Interviewer: The target is a carrier domain-containing protein from Actinomycetes, possibly just one domain: MPDTTDTRAAIEAAARDQLSLVLVPEVEPEAIDPGADMVAAYGLTSLNKVLFLTEVCEETGVDLAHFTEHDLADMKTLGDVTEALARHHHATTGA

The starting antibody Fv, numbered sequentially along its heavy (H:) and light (L:) chains, is: VH: QVQLKQSGPGLVAPSQSLSITCTVSGFSSSRYVVSWVRQPPGKGLEWLGVIVAPDMGLYNSALKSRLTISKDNSKSQVFLKMNSLQSEDTARYYCASLVNIYQYTFYWGQGTSVTVSA VL: DVLMTQSPLSLPVSLGDQASISCRSSQSLLNSRGPNYIEWYLQKPGQSPKLLIYKLSKRASGVPNRFSGSGSGTDFTLKISRVEAEDLGVYYCFQQAQDPMTFGGGTKLEIK

Predicted starting complex, target first:
């Protein structure tokens, strides 16, 4: 099994980069508080959340289709995103 | 380059359903994000929804009960379905895809003119 | 829903004129970081809409620098410093700050 700590760190780095890019004004990736509510602290809109998660999933190899609308609503912080994606990083599809 | 081509019926009877297909070409991946917008004759634009992954999207809440947007990655197609059509649903329906988050570049379909008449 | 009200509804100009199009929201679109989720589109006759401005003031790829966007809270403006024939059509503002996302009613830019 790959080291899940390295996988989680890679996912967090991708999430920080992509969240930074959709925020207006931009927030430096390293300045993002992983415990802060992304809507309340950073003004993340519903569209930008979907765009951000799509890019993180593409970069990290996580299939966004694994997540329900309820799962997405529960991802309130960058930490939530990192944990949820890390959980499914090696998920196999019913191919 | 990137193209979005739409197909679907032009005339629909009241209370029936609409189905429009948006075919995406010129992409090398399945991660395109497609929005739907409609425009009644002589009127402005109305956002309908967006699809991200098969069965995963955001919808205009006023239309959510009768609107479904779905995505078939194997065919590079996105579908708009709307039930219980009425005369106020007469409009030109557009699909548009965001392909570059840095530039916010949208590629637009040509539009599908839909008339709801008895 | 956020109502986006554009003015004027029709703006007749001569080529080379400066043009200014207003868009007002029915409620503040400020978030914790400012009023930044405004876009402007141009729809030429018989064509699909085309993005001009996003994130309030950023020009989309290929859009000339004669286009500029600005705004604050509830008041947003698109300016065209010198109108060219290719600029004619209907301009729409769009907000993605609050669900449902909404367009303005349009402003037709046309020759006198």
């Amino acid at each position: 099994m790959p080291d899940t700590t390295d996988t989680r760190a890679a996912i967090e780095a991708a999430a920080r980069d992509q969240l930074s890019l959709v925020l207006v004004p931009e927030v430096e990736p390293e300045a993002i508080d992983p415990g802060a509510d992304m809507v309340a602290a950073y003004g993340l809109t519903s569209l930008n959340k979907v765009l951000f998660l799509t890019e993180v999933c593409e970069e990290t190899g996580v299939d966004l289709a694994h997540f329900t609308e309820h799962d997405l609503a529960d991802m309130k912080t960058l930490g939530d995103v990192t944990e949820a994606l890390a959980r499914h990083h090696h998920a196999t599809t019913g191919a | 380059q990137v193209q979005l081509k739409q197909s679907g019926p032009g005339l629909v009877a009241p209370s029936q359903s609409l189905s429009i297909t948006c075919t995406v070409s010129g992409f090398s991946s399945s991660r395109y994000v497609v929005s739907w917008v409609r425009q009644p004759p002589g009127k402005g634009l109305e956002w309908l929804g967006v699809i991200v992954a098969p069965d995963m999207g955001l919808y205009n809440s006023a239309l959510k009960s009768r609107l479904t947007i779905s995505k078939d990655n194997s065919k590079s197609q996105v579908f708009l379905k709307m039930n219980s059509l009425q005369s106020e649903d007469t409009a030109r329906y557009y699909c548009a895809s965001l392909v570059n988050i840095y530039q916010y570049t949208f590629y637009w379909g040509q539009g599908t003119s839909v008339t709801v008449s008895a | 829903d956020v109502l986006m009200t554009q003015s004027p509804l029709s703006l007749p100009v001569s080529l080379g004129d400066q043009a200014s199009i207003s868009c007002r929201s029915s409620q503040s679109l400020l978030n914790s970081r400012g009023p930044n989720y405004i876009e402007w589109y141009l729809q030429k006759p018989g064509q699909s809409p085309k993005l001009l401005i996003y994130k309030l003031s950023k020009r989309a790829s290929g859009v000339p620098n004669r286009f500029s966007g600005s705004g604050s809270g509830t008041d947003f403006t698109l300016k065209i410093s010198r109108v060219e024939a290719e600029d004619l059509g209907v301009y729409y503002c769009f907000q993605q700050a609050q669900d449902p996302m909404t367009f303005g009613g349009g402003t037709k830019l046309e020759i006198k």

Designer: Every structure and binding effect here is computed, not measured.

Interviewer: H:Leu58, in CDR-H2, packs against target Ser46. How would H:Leu58Glu change engagement?

Designer: Predicted engagement weakens sharply, and no reliable pose emerges. A charge probably suits this packing site poorly, so the starting design remains the current lead.

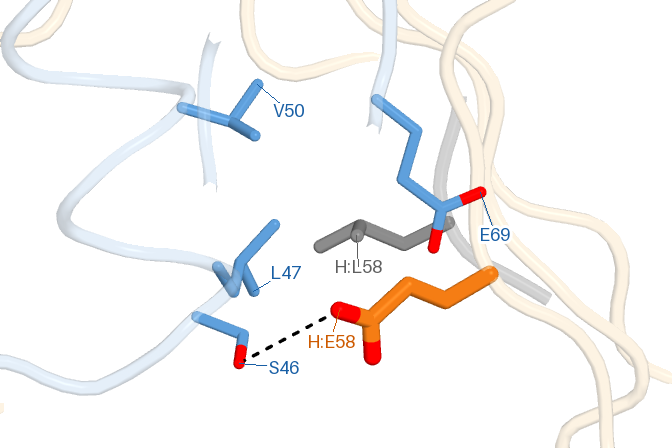
H:Leu58Glu beside target Ser46, Leu47, Val50 and Glu69, with the old side chain gray, the new orange and the target blue. These views use one predicted model apiece and draw its polar contacts as dashes; the discussion ignores those that don't recur across predictions.

Interviewer: H:Arg31, in CDR-H1, salt-bridges target Glu55 and touches Glu58. What does H:Arg31Asn do to recognition?

Designer: Predicted recognition improves, making this the current lead. Asparagine hydrogen-bonds to the target's Leu64 backbone, while H:Ser28 and H:Ser29 gain bonds to target Glu58. The shorter residue may let the loop settle closer.

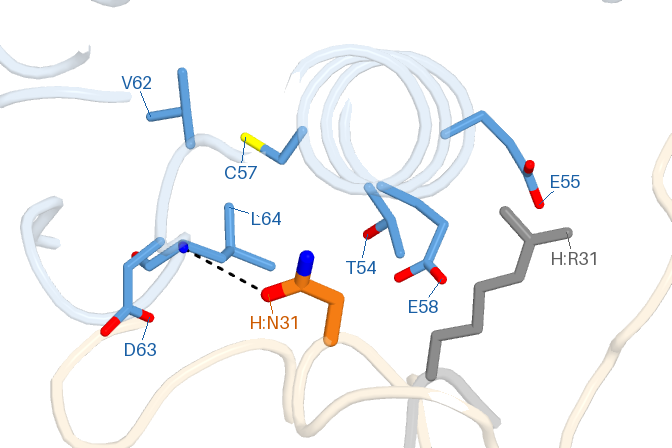
H:Arg31Asn near target Glu55, Glu58 and Leu64.

Interviewer: H:Gly57, in CDR-H2, grazes target Glu69. Does H:Gly57Ile gain or lose affinity?

Designer: It loses predicted affinity and is dropped. Isoleucine adds no real contact, H:Met56 leaves target Glu69, and L:Lys55 leaves target Val22. Perhaps the loop needs glycine's flexibility.

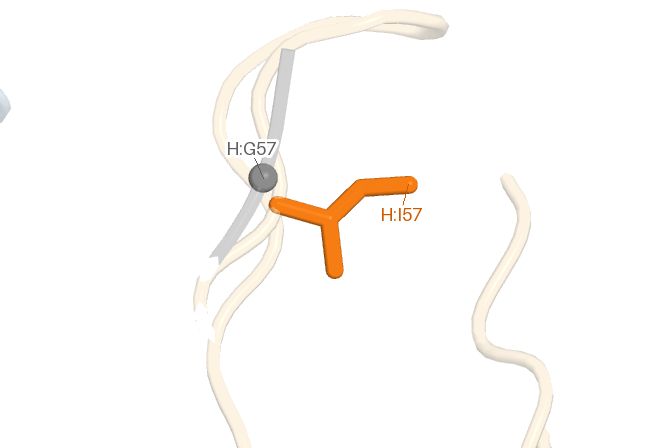
H:Gly57Ile, with no target residue near enough to draw.

Interviewer: L:Tyr37, in CDR-L1, bonds to the target's Val24 backbone and packs against Val24 and Thr45. How would L:Tyr37Gln affect engagement?

Designer: Modelled engagement is about unchanged, and such ties leave the current lead in place. Glutamine keeps target Thr45 and hydrogen-bonds to Asn48, possibly compensating for losing Val24.

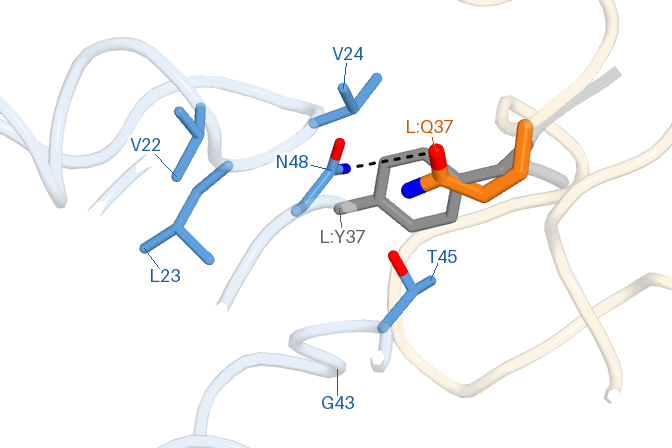
L:Tyr37Gln near target Val24, Thr45 and Asn48.

Interviewer: Nearby, L:Pro35 rests on target Val24. What happens to recognition with L:Pro35Gly?

Designer: It improves in the prediction, so we keep the swap. Glycine hardly reaches the target, but L:Asn31 and L:Tyr37 gain bonds to the target backbone at Val24 and Val22, respectively. A freer loop may outweigh the losses, including L:Asp99's bond to target Ser46.

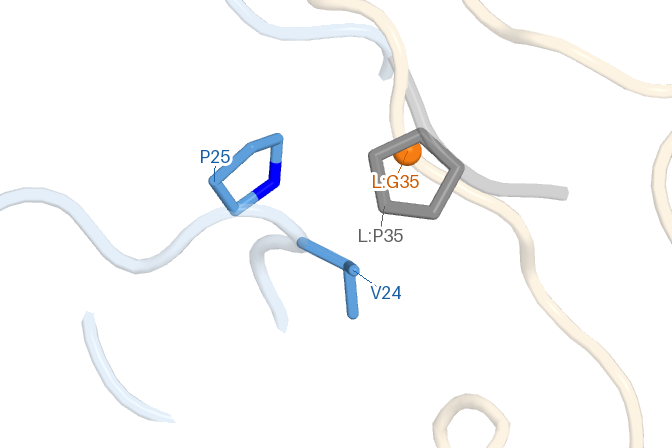
L:Pro35Gly beside target Val24 and Pro25.

Interviewer: H:Asp55, in CDR-H2, packs against target Thr68 and bonds backbone to backbone with Glu69. Where does H:Asp55Glu leave affinity?

Designer: Computed affinity is conserved. Both contacts survive, as one might expect when the hydrogen bond uses no side chain.

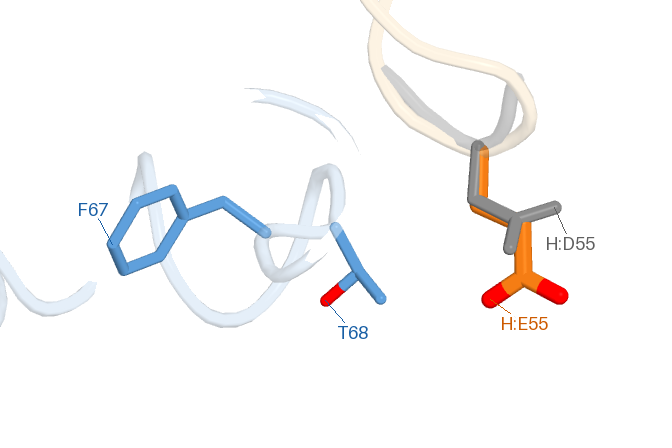
H:Asp55Glu beside target Phe67 and Thr68.

Interviewer: L:Arg33, in CDR-L1, bonds to the target's Pro25 backbone and lies against Pro25, Ala41 and Tyr42. How would L:Arg33Lys change engagement?

Designer: Very little, by prediction. Lysine keeps the packing without the bond, and L:Ser32 gains one to the target's Gly43 backbone, perhaps offsetting it.

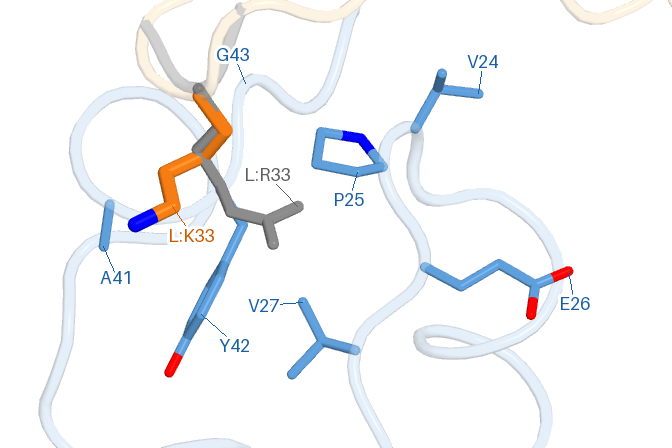
L:Arg33Lys near target Pro25, Ala41 and Tyr42.

Interviewer: H:Val99, in CDR-H3, only brushes target Glu55. Can you explain H:Val99Gly's effect on recognition?

Designer: Predicted recognition looks essentially the same. Glycine is equally peripheral, though H:Ile101 picks up target Leu21. Valine apparently contributes little.

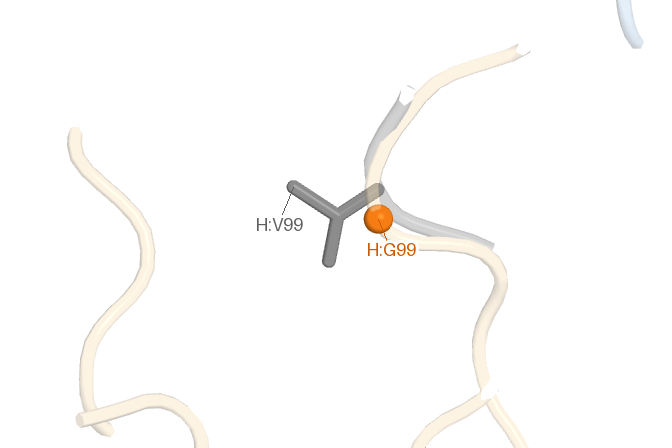
H:Val99Gly, with no target residue close enough to show.

Interviewer: L:Lys55, in CDR-L2, salt-bridges target Glu26, bonds to the Leu21 backbone and packs against Val24. Does L:Lys55Glu gain or lose affinity?

Designer: Neither, in the model. Only the packing on target Val24 remains. The contacts don't explain why reversing the charge costs so little.

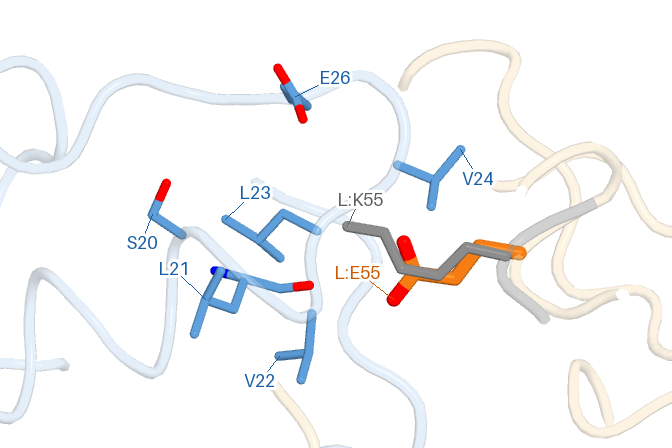
L:Lys55Glu near target Leu21, Val24 and Glu26.

Interviewer: In the current lead, H:Leu58 touches target Ser46, Leu47 and Val50. What would H:Leu58Ile do to engagement?

Designer: Predicted engagement holds steady. Isoleucine keeps target Ser46 and Val50 but loses Leu47. Set beside the glutamate result, this suggests hydrophobic character matters more than exact shape.

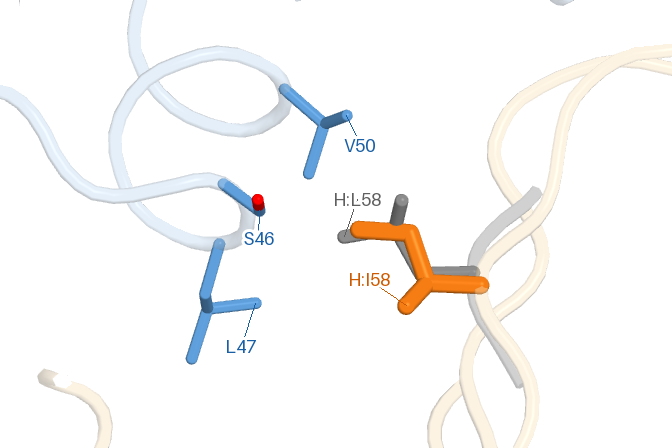
H:Leu58Ile beside target Ser46, Leu47 and Val50.

Interviewer: Back to L:Arg33, which meets target Pro25, Ala41 and Tyr42. How is recognition with L:Arg33Asn?

Designer: Much the same, as modelled. Asparagine still packs against target Pro25 and Tyr42, while L:Ser32 and L:Lys55 add bonds to the target backbone. Neither length nor positive charge seems essential here.

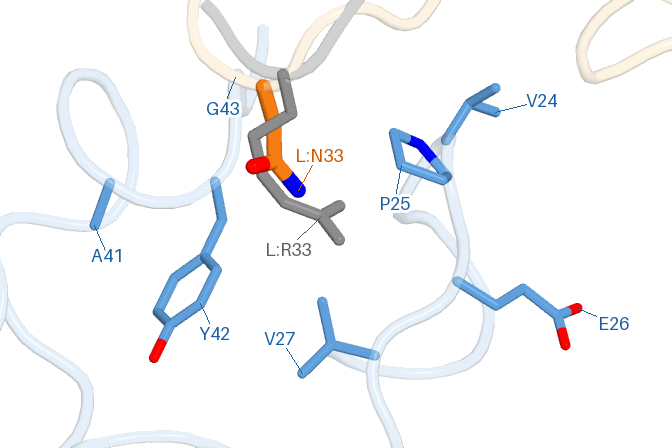
L:Arg33Asn near target Pro25, Ala41 and Tyr42.

Interviewer: In CDR-H3, H:Asn100 skims target Glu55 and H:Tyr102 leans on target Leu21. Does H:Asn100Thr/H:Tyr102Arg gain or lose affinity?

Designer: It gains predicted affinity and becomes the current lead. Threonine stays marginal, arginine keeps target Leu21 and salt-bridges Glu59, and H:Ile101 gains target Gln18 and Leu21. A positive charge plausibly suits this acidic surface, but neither swap can be credited alone.

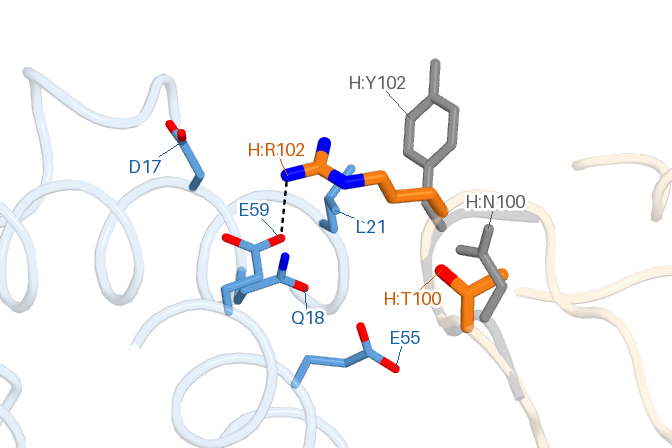
H:Asn100Thr/H:Tyr102Arg near target Asp17, Leu21, Glu55 and Glu59.

Interviewer: L:Gln96, in CDR-L3, hydrogen-bonds to target Thr45 and packs against Thr45 and Leu47. How would L:Gln96Ser alter engagement?

Designer: Computed engagement hardly moves. Serine scarcely reaches either residue, so those contacts appear dispensable.

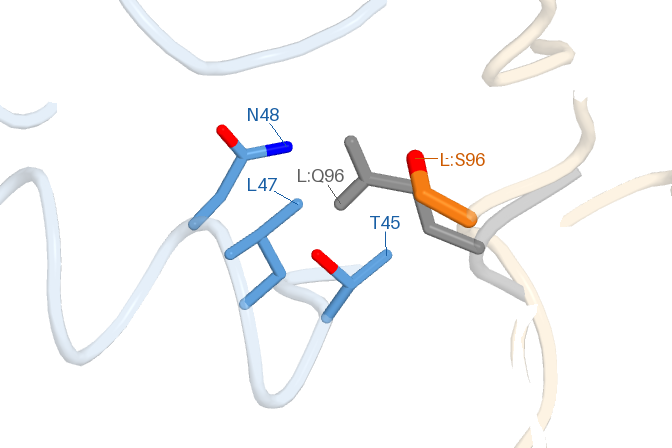
L:Gln96Ser beside target Thr45, Leu47 and Asn48.

Interviewer: L:Ser32, in CDR-L1, bonds to the target backbone at Ala40 and Gly43, and L:Met101, in CDR-L3, touches target Leu47. What does L:Ser32Thr/L:Met101Phe mean for recognition?

Designer: The prediction is essentially unchanged. Both residues keep their contacts, probably because one still offers a hydroxyl and the other a nonpolar surface.

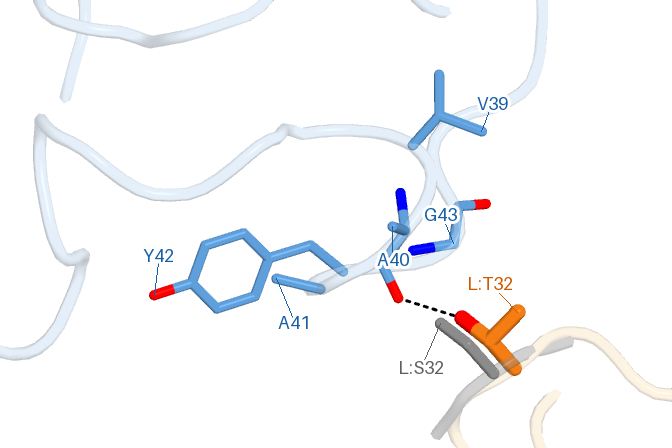
L:Ser32Thr near target Ala40 and Gly43.

Interviewer: H:Ser29, in CDR-H1, hydrogen-bonds to target Glu58. Is affinity higher or lower with H:Ser29Lys?

Designer: Neither; predicted affinity is conserved. Lysine salt-bridges target Glu55 and packs against Glu58. Neighboring backbone groups now bond to target Glu58 while H:Ser28 lets go, which looks like an even trade.

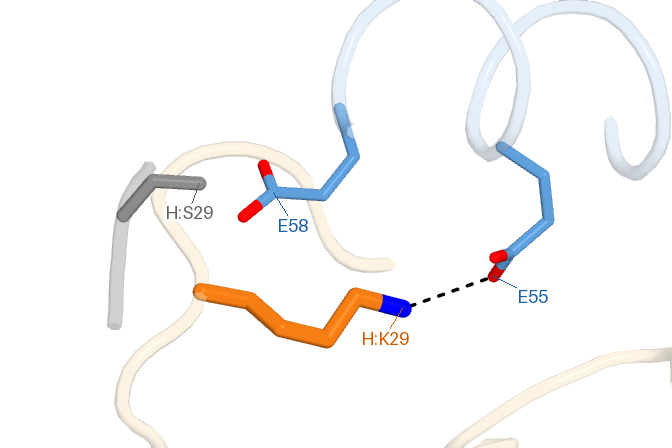
H:Ser29Lys beside target Glu55 and Glu58.

Interviewer: H:Ile101, in CDR-H3, packs against target Gln18, Leu21, Val22 and Glu55. How would H:Ile101Gly change engagement?

Designer: Modelled engagement stays level. Glycine gives up that packing, but H:Thr100 now touches target Leu51 and bonds through its backbone to Glu55. The loop may adjust to compensate.

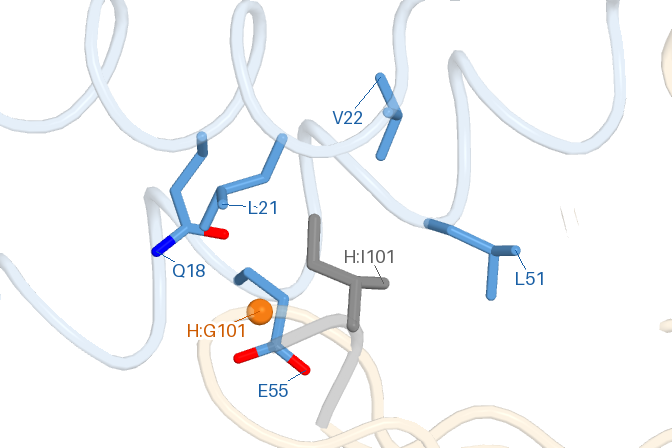
H:Ile101Gly near target Gln18, Leu21, Val22, Leu51 and Glu55.

Interviewer: H:Val33, in CDR-H1, sits against target Leu51 and Thr54. How does H:Val33Ala affect recognition?

Designer: Predicted recognition improves, and the swap stays. Alanine makes little contact, and H:Val50 gains target Leu47, though other packing on target Leu51 and Leu64 disappears. Less bulk may ease the fit, but the contacts don't clearly explain the gain.

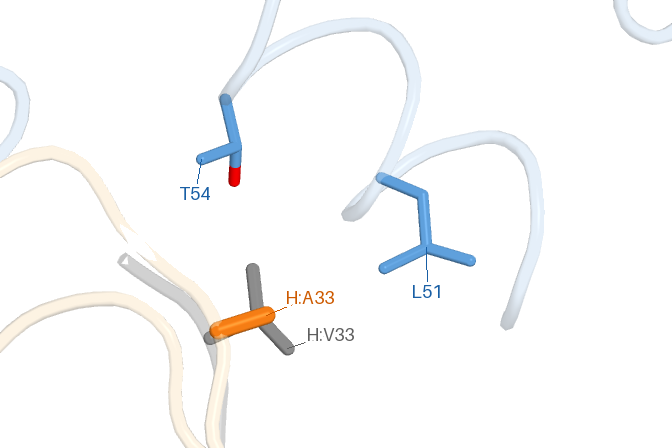
H:Val33Ala beside target Leu51 and Thr54.

Interviewer: Which design is best overall?

Designer: That last one, predicted to bind far better than the start, with a confidently modelled interface. It carries H:Arg31Asn/H:Val33Ala/H:Asn100Thr/H:Tyr102Arg/L:Pro35Gly and reads: VH: QVQLKQSGPGLVAPSQSLSITCTVSGFSSSNYAVSWVRQPPGKGLEWLGVIVAPDMGLYNSALKSRLTISKDNSKSQVFLKMNSLQSEDTARYYCASLVTIRQYTFYWGQGTSVTVSA VL: DVLMTQSPLSLPVSLGDQASISCRSSQSLLNSRGGNYIEWYLQKPGQSPKLLIYKLSKRASGVPNRFSGSGSGTDFTLKISRVEAEDLGVYYCFQQAQDPMTFGGGTKLEIK

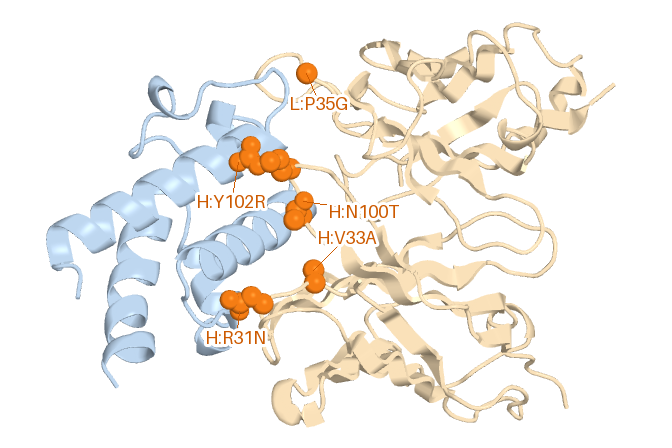
The final complex, with the target pale blue, the binder pale orange and changed side chains as orange spheres.

Interviewer: What does this target want from a binder?

Designer: The predictions favor a nonpolar center with polar edges. Leucine or isoleucine at H:58 covers target Ser46 and Val50, H:Met56 meets target Leu53, Phe67 and Leu72, and methionine or phenylalanine at L:101 covers target Leu47.

At the edges, they favor asparagine at H:31 for the target backbone at Val62 and Leu64, and hydrogen-bond donors at H:28 and H:29 for target Glu58. Arginine at H:102, paired with threonine at H:100, reaches an acidic partner, target Asp17 in the final model. CDR-L1 bonds to the target backbone around Val24 and Gly43, with glycine preferred to proline at L:35 and alanine to valine at H:33 on the heavy chain.

They disfavor glutamate at H:58 and isoleucine in place of H:Gly57. They also caution against judging by contacts alone, since L:Arg33, L:Lys55, L:Gln96 and H:Ile101 each touch several target residues yet can be replaced with little predicted change.